The site on this target, a BFD-like [2Fe-2S] binding domain-containing protein from Gammaproteobacteria, posed a problem of mixed chemistry. Its helices placed leucine, isoleucine, alanine and glycine beside polar glutamines and a run of basic side chains, so a binder had to cover nonpolar surface without stranding polar or charged groups. All structures and binding outcomes described here were computed rather than measured.

The target sequence was: MKPDCHTAMIQLIQQARDAFPFGVPEAELCGGKCIGCPKKLLELVDTELCDWETRLEHGEVPKLGDISRLGKLCRNVHRGLKRNGVV

The starting minibinder, of 91 residues, was: ITREELLAILNISKREVEEKDTPAEWIEIIGKFMERLEWLILYEKDDNAERVADRFDEAFEEKEDELEGVEKKSEAISLLEEIVNRLIAVL

The two are predicted to dock like this:
Amino acid sequence: MKPDCHTAMIQLIQQARDAFPFGVPEAELCGGKCIGCPKKLLELVDTELCDWETRLEHGEVPKLGDISRLGKLCRNVHRGLKRNGVV
Amino acid sequence: ITREELLAILNISKREVEEKDTPAEWIEIIGKFMERLEWLILYEKDDNAERVADRFDEAFEEKEDELEGVEKKSEAISLLEEIVNRLIAVL
């Protein structure tokens, strides 16, 4: 077992996927018309999560700064979703 | 966000650092410490969450090089304490 920043990044990604409504249909996010902010915010974080999942699969070891930046992105997206009533 | 929540995260992380003997292990524990703080800030809906988030970002940016270059157990513990104390100051 090799506990490292890799494990912390995996846990952060899992928590983000559990916390954000990625599985909610676009119509429910935007009331039948997706104007942008909630859908765009979810796409932004999903893209970053997928990017990190791929990098981890290829053996990249995250640094503390990577954990901080992903965490900050998640907080900023969550704030935007909350402002729009999605979360 | 309460003082008690922040101190709980600090105490868990300090205990983990005390149980390990290498800088790589301490840096990993710091990563878990950061993850726990990030999610505390994200999940809490109190008025102070944004202030705490801003202070956390400032403190980490200032200390990032030191946190990634930790060579002593006492350094790791002091840095964790300093970060948490800065967050407590804006509660």

Each variant was compared with the working design, meaning the highest-ranked sequence up to that point. All swaps were made in the binder, which met the target mainly through its second and third helices.

Glu38 to Asp, in helix 2, ranked far higher than the start. Glu38 had rested against target Gly71 and formed a salt bridge with target Arg75. Aspartate kept both interactions and also lay against the arginine, while binder Leu42 gained contact with target Cys74 and a backbone hydrogen bond to target Lys82. Glycine allows a close approach, and the shorter acid may have let the helix settle there without giving up its charge pair. This variant became the working design.

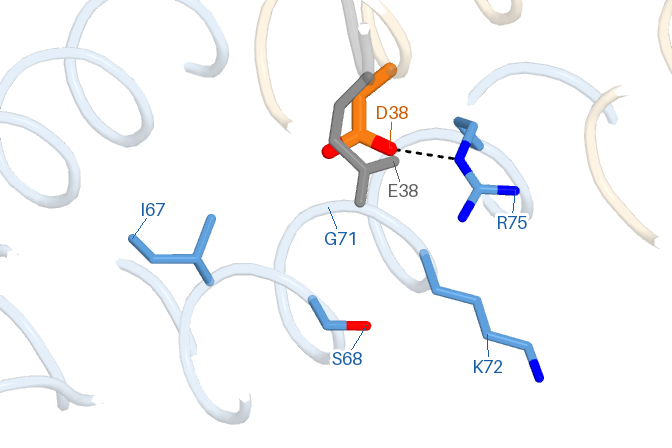
Glu38 to Asp is shown with the old side chain in gray, the new one in orange, and target residues, including Gly71 and Arg75, in blue. Each close-up shows one of several predicted models, with close polar atoms joined by dashes; the text goes by what most predictions agree on, which may be fewer bonds.

A variant combining Met34 to Leu with Asp38 to Glu, both in helix 2, ranked far lower. Methionine had spanned target Leu64, Ile67 and Ser68, whereas the branched leucine reached only Leu64. Glutamate kept the salt bridge to target Arg75 but lost the packing against it. Reversing the earlier swap probably accounted for some of the drop, so the cost of Leu34 alone remained unknown.

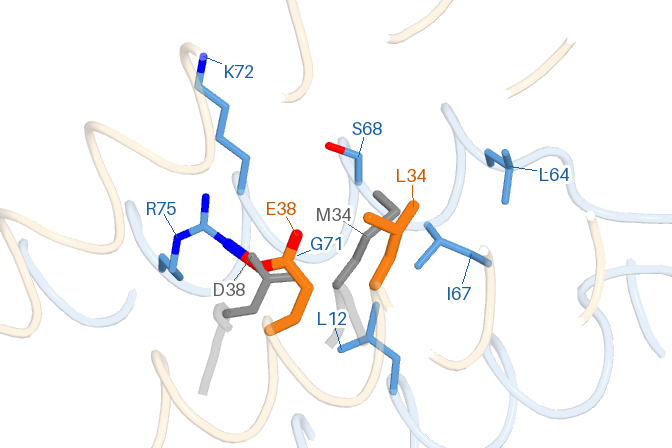
Met34 to Leu and Asp38 to Glu appear beside target Leu64, Ile67, Ser68, Gly71 and Arg75.

Glu28 to Gln in helix 2, paired with Leu67 to Ile in helix 3, also ranked far lower. Glu28 had touched target Thr7 and hydrogen bonded to the backbone of target Ala8, while binder Leu67 had only grazed target Leu64. The variant could not be placed reliably on the target, leaving no new contacts to show which swap was responsible.

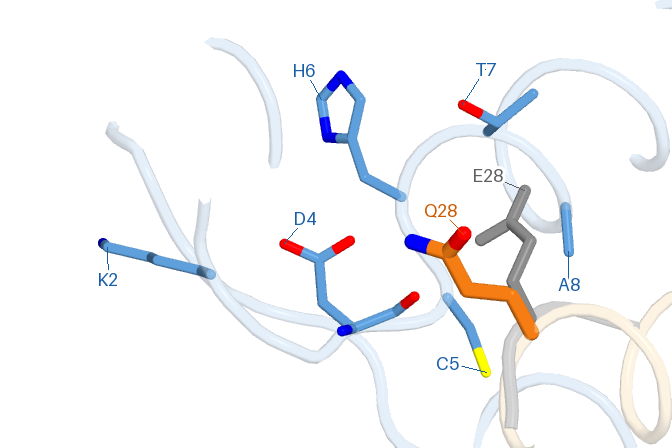
Glu28 to Gln is overlaid on the working design's pose, near target Asp4, Thr7 and Ala8.

With Glu28 to Asn and Glu44 to Ser, the design ranked higher. Asn28 retained the hydrogen bond to the target Ala8 backbone and sat against target Asp4 instead of Thr7. Ser44, in a binder loop, preserved the backbone hydrogen bond to target Lys82, and binder Lys32 gained contact with target Ala8 and Gln11. A neutral amide may have suited the neighborhood of the acidic Asp4, but neither swap was tested alone. Both were carried forward.

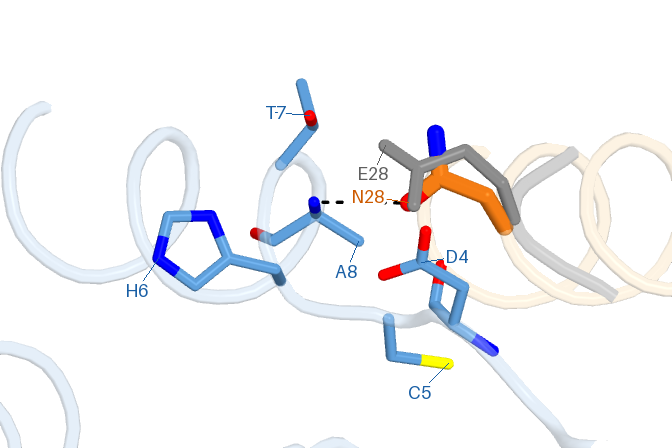
Glu28 to Asn is drawn alongside the target stretch from Asp4 to Ala8.

The helix 2 swaps Glu35 to Phe and Trp39 to Ile together ranked far lower. Tryptophan had covered target Leu12, Gln15, Ala16 and Ala19 and hydrogen bonded to Gln15; isoleucine merely touched Gln15. Phe35 lay against target Gln11, Leu12 and Gln15, but lacked the glutamate's hydrogen bond to Gln11 and its contacts with Ala8 and Ile67. Binder Asn28 also lost its hydrogen bond. Moving the bulk one turn along the helix may have disturbed its seating, although the effects of the swaps could not be separated.

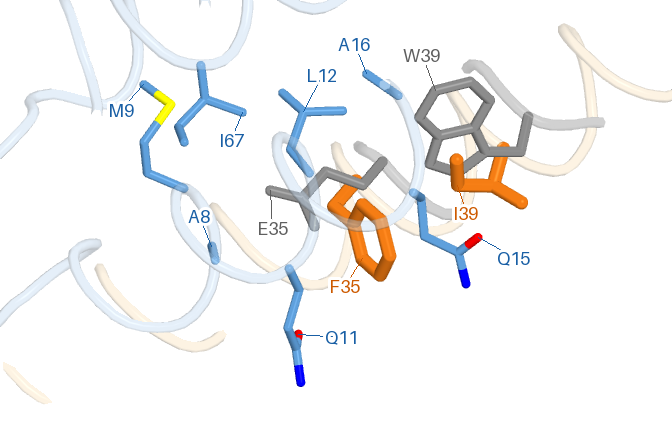
Glu35 to Phe and Trp39 to Ile are shown facing target Gln11, Leu12, Gln15 and Ala16.

Ile27 to Lys in helix 2, made with Glu71 to Trp in a loop, ranked far below the working design. Ile27 had leaned on target Leu64, whereas Glu71 had made no consistent target contact. No dependable bound arrangement emerged for the variant. A charged lysine would be expected to suit a leucine surface poorly, but the loop swap could equally have caused the drop.

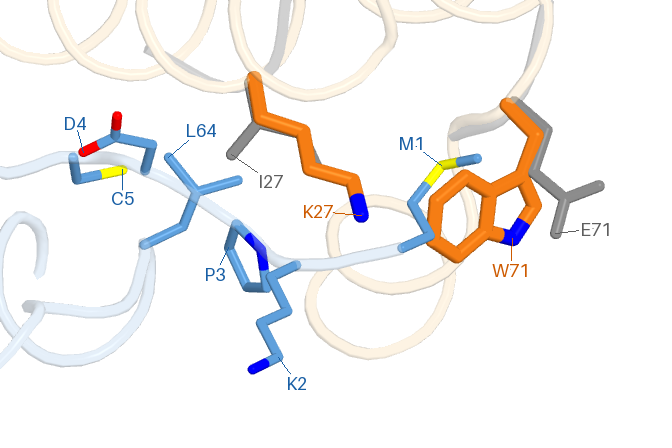
Ile27 to Lys and Glu71 to Trp are superimposed on the working design's pose, with target Met1 through Cys5 and Leu64.

On its own, Glu71 to Leu ranked far lower, and the binder's position was again uncertain. Interface contacts did not explain this, since the glutamate had no stable partner on the target. One possibility was that the loop needed a polar or charged residue to support the binder's shape or orientation, which would fit the result with tryptophan as well.

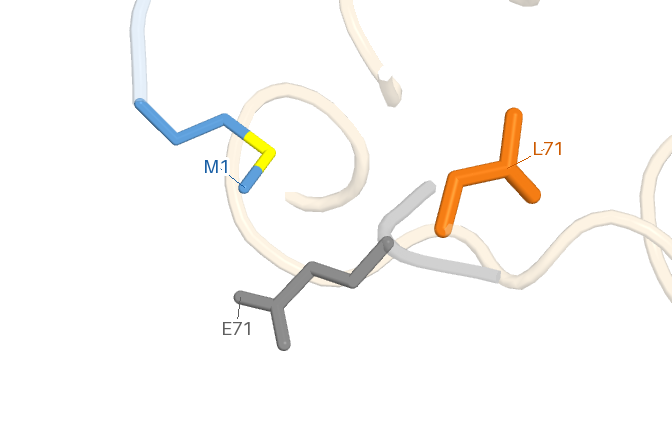
Glu71 to Leu is laid onto the working design's pose, with target Met1 drawn.

Glu35 to Val together with Trp39 to Phe ranked higher. Valine contacted target Gln11 and Leu12, giving up the glutamate's hydrogen bond and its reach to Ala8 and Ile67. Phenylalanine still covered target Leu12, Gln15 and Ala16, though without a hydrogen bond. Binder Tyr43 took over the contact with target Ala19, and binder Leu42 gained a backbone hydrogen bond to target His78. The smaller, nonpolar pair seemed to fit the surface around Leu12 well enough to offset the lost polar interactions, and both swaps entered the working design.

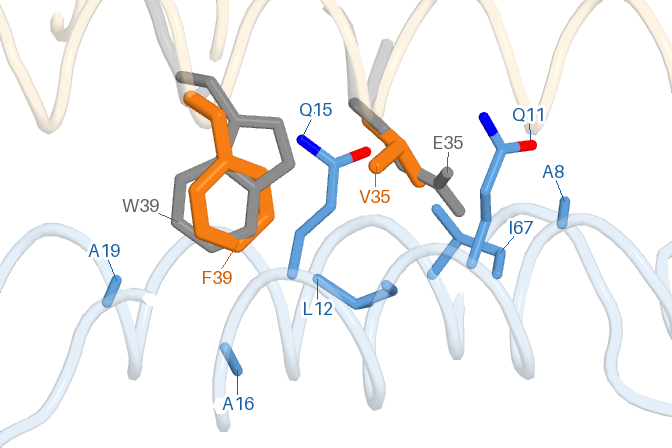
Glu35 to Val and Trp39 to Phe appear opposite target Gln11, Leu12, Gln15, Ala16 and Ala19.

In helix 3, Glu50 to Asp with Glu68 to Lys left the ranking about the same. Asp50 kept the salt bridge to target Arg79 but no longer lay along that side chain. Glu68 had hydrogen bonded to the backbone of target Leu64 and Gly65, which lysine only brushed. Gains elsewhere, including a salt bridge from binder Asp57 to target Lys72, may have compensated. Neither swap was kept.

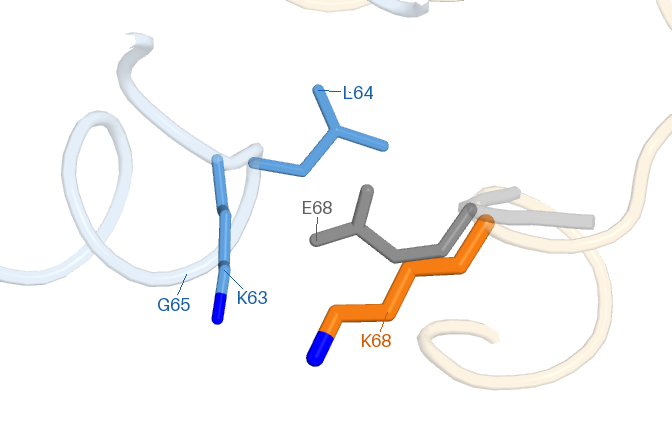
Glu68 to Lys is shown next to target Lys63, Leu64 and Gly65.

The single swap Phe39 to Tyr ranked lower. Tyrosine remained against target Gln15 but left Leu12 and Ala16. Binder Val35 gained a backbone hydrogen bond to Gln15, while binder Leu42 lost its contact with target Cys74 and its backbone hydrogen bond to target His78. The added hydroxyl may have been hard to accommodate on this largely nonpolar patch, with effects reaching the next turn of the helix.

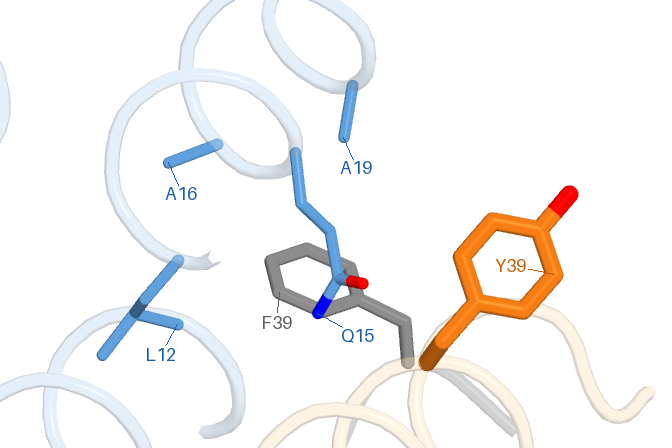
Phe39 to Tyr is drawn with target Leu12, Gln15, Ala16 and Ala19.

A variant carrying Lys32 to Leu and Leu42 to Pro, both in helix 2, ranked far lower. Leu32 touched target Ala8 and Gln11, just as lysine had. Pro42 stayed against target Arg75 and His78, but lost the Cys74 contact and the backbone hydrogen bonds to His78 and Lys82. Because proline lacks an amide hydrogen and tends to distort helices, it was the likelier cause, though it was not tested separately.

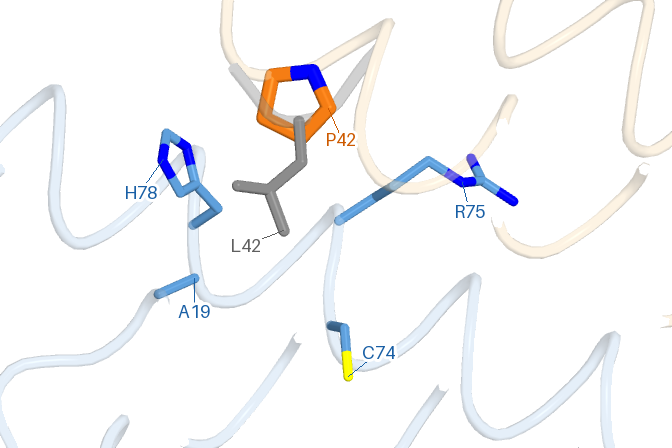
Leu42 to Pro appears among target Ala19, Cys74, Arg75 and His78.

Ile41 to Met with Glu50 to Asp ranked about level with the working design and was not adopted. Methionine, in helix 2, rested on target Arg75 as isoleucine had. Asp50 again kept the salt bridge to target Arg79 without the accompanying packing, suggesting that the length of this acid mattered little.

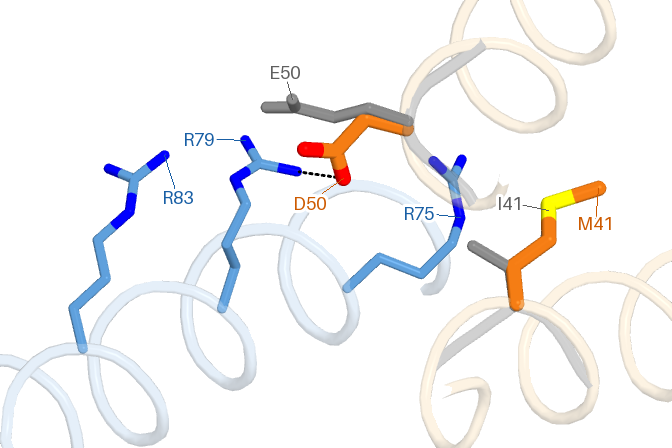
Ile41 to Met and Glu50 to Asp are shown with target Arg75, Arg79 and Arg83.

Lys32 to His made no appreciable difference to the ranking. Histidine retained the contacts with target Ala8 and Gln11, reached Thr7, and hydrogen bonded to Thr7, Gln11 and the Ala8 backbone. Such bonds may have done little more than replace those the same groups could make with water. The working design kept Lys32.

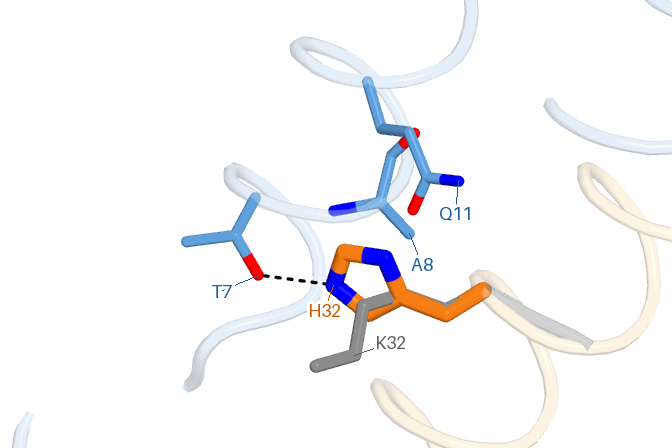
Lys32 to His is drawn beside target Thr7, Ala8 and Gln11.

After the swap Phe39 to Met, the ranking was essentially unchanged. Methionine touched only target Gln15, while binder Leu42 gained contact with target Ala19 and binder Asp38 regained its packing against target Arg75. Tyrosine had lost the same Leu12 and Ala16 contacts and ranked lower, so that loss alone could not explain its result. A flexible, nonpolar side chain was perhaps easier to accommodate than a rigid ring bearing a hydroxyl. Phe39 was retained.

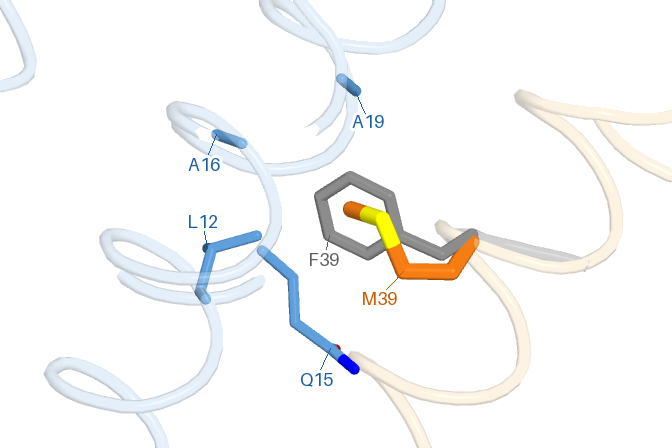
Phe39 to Met is shown across from target Leu12, Gln15, Ala16 and Ala19.

Ile27 to Leu combined with Lys32 to Tyr ranked on a par with the working design. Leu27 stayed on target Leu64 and also reached Cys5. Tyr32 preserved the contacts with target Ala8 and Gln11, and added packing and a hydrogen bond at Thr7. As with histidine, extra contacts in this region brought no evident benefit, and the swaps were left out.

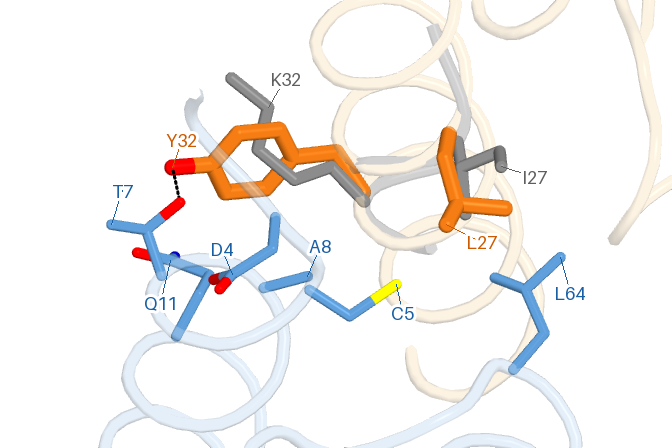
Ile27 to Leu and Lys32 to Tyr appear with target Cys5, Thr7, Ala8, Gln11 and Leu64.

Asn28 to Glu with Ile29 to Ala, both in helix 2, ranked about the same and was not carried forward. Glutamate exchanged the asparagine's interactions with target Asp4, Cys5 and Ala8 for packing and hydrogen bonds at Thr7. Neither residue at binder position 29 engaged the target consistently. The result cautioned against crediting the earlier gain to Asn28 alone.

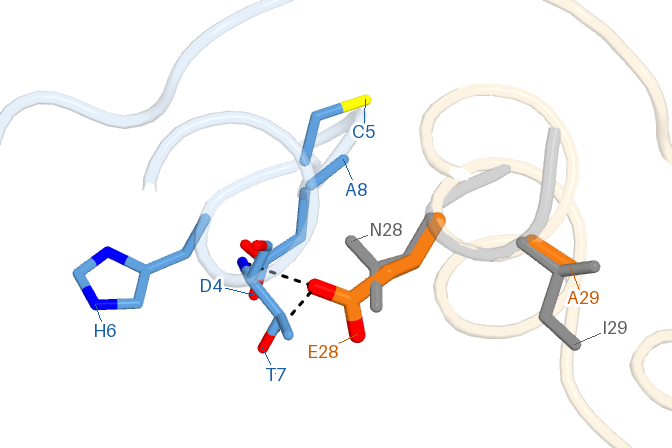
Asn28 to Glu and Ile29 to Ala are drawn near target Asp4 through Ala8.

The best design overall carried Glu28 to Asn, Glu35 to Val, Glu38 to Asp, Trp39 to Phe and Glu44 to Ser. It ranked far higher than the start, and its interface was predicted with confidence.

Its sequence was: ITREELLAILNISKREVEEKDTPAEWINIIGKFMVRLDFLILYSKDDNAERVADRFDEAFEEKEDELEGVEKKSEAISLLEEIVNRLIAVL

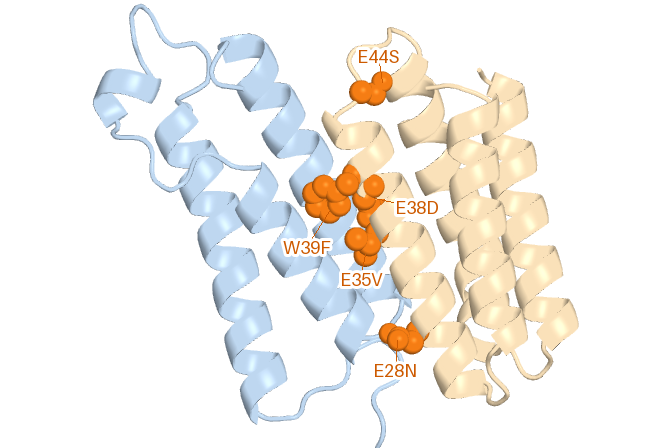
The whole final complex is shown with the target in pale blue, the binder in pale orange, and side chains that differ from the start as orange spheres.

The predictions most clearly favored a short acid at binder position 38, lying over target Gly71 and paired with Arg75. Binder Asp57 and Glu50 supplied further negative charge for target Arg75 and Arg79, respectively. Around target Leu12, they favored nonpolar side chains, with valine at binder position 35 alongside phenylalanine or methionine at 39. Binder Ile27, Ile30, Met34 and Phe60 gave target Leu64 a hydrophobic cover, while the backbone at binder Leu42 and Ser44 engaged target Lys82. Binder position 28 accommodated asparagine or glutamate, 32 accepted lysine, histidine or tyrosine, and 41 took isoleucine or methionine.

The predictions argued against glutamate at binder position 38, tyrosine at 39 and a hydrophobic residue at loop position 71. On the weaker evidence of paired swaps, they also disfavored lysine at 27, leucine at 34, proline at 42, Gln28 with Ile67, and Phe35 with Ile39.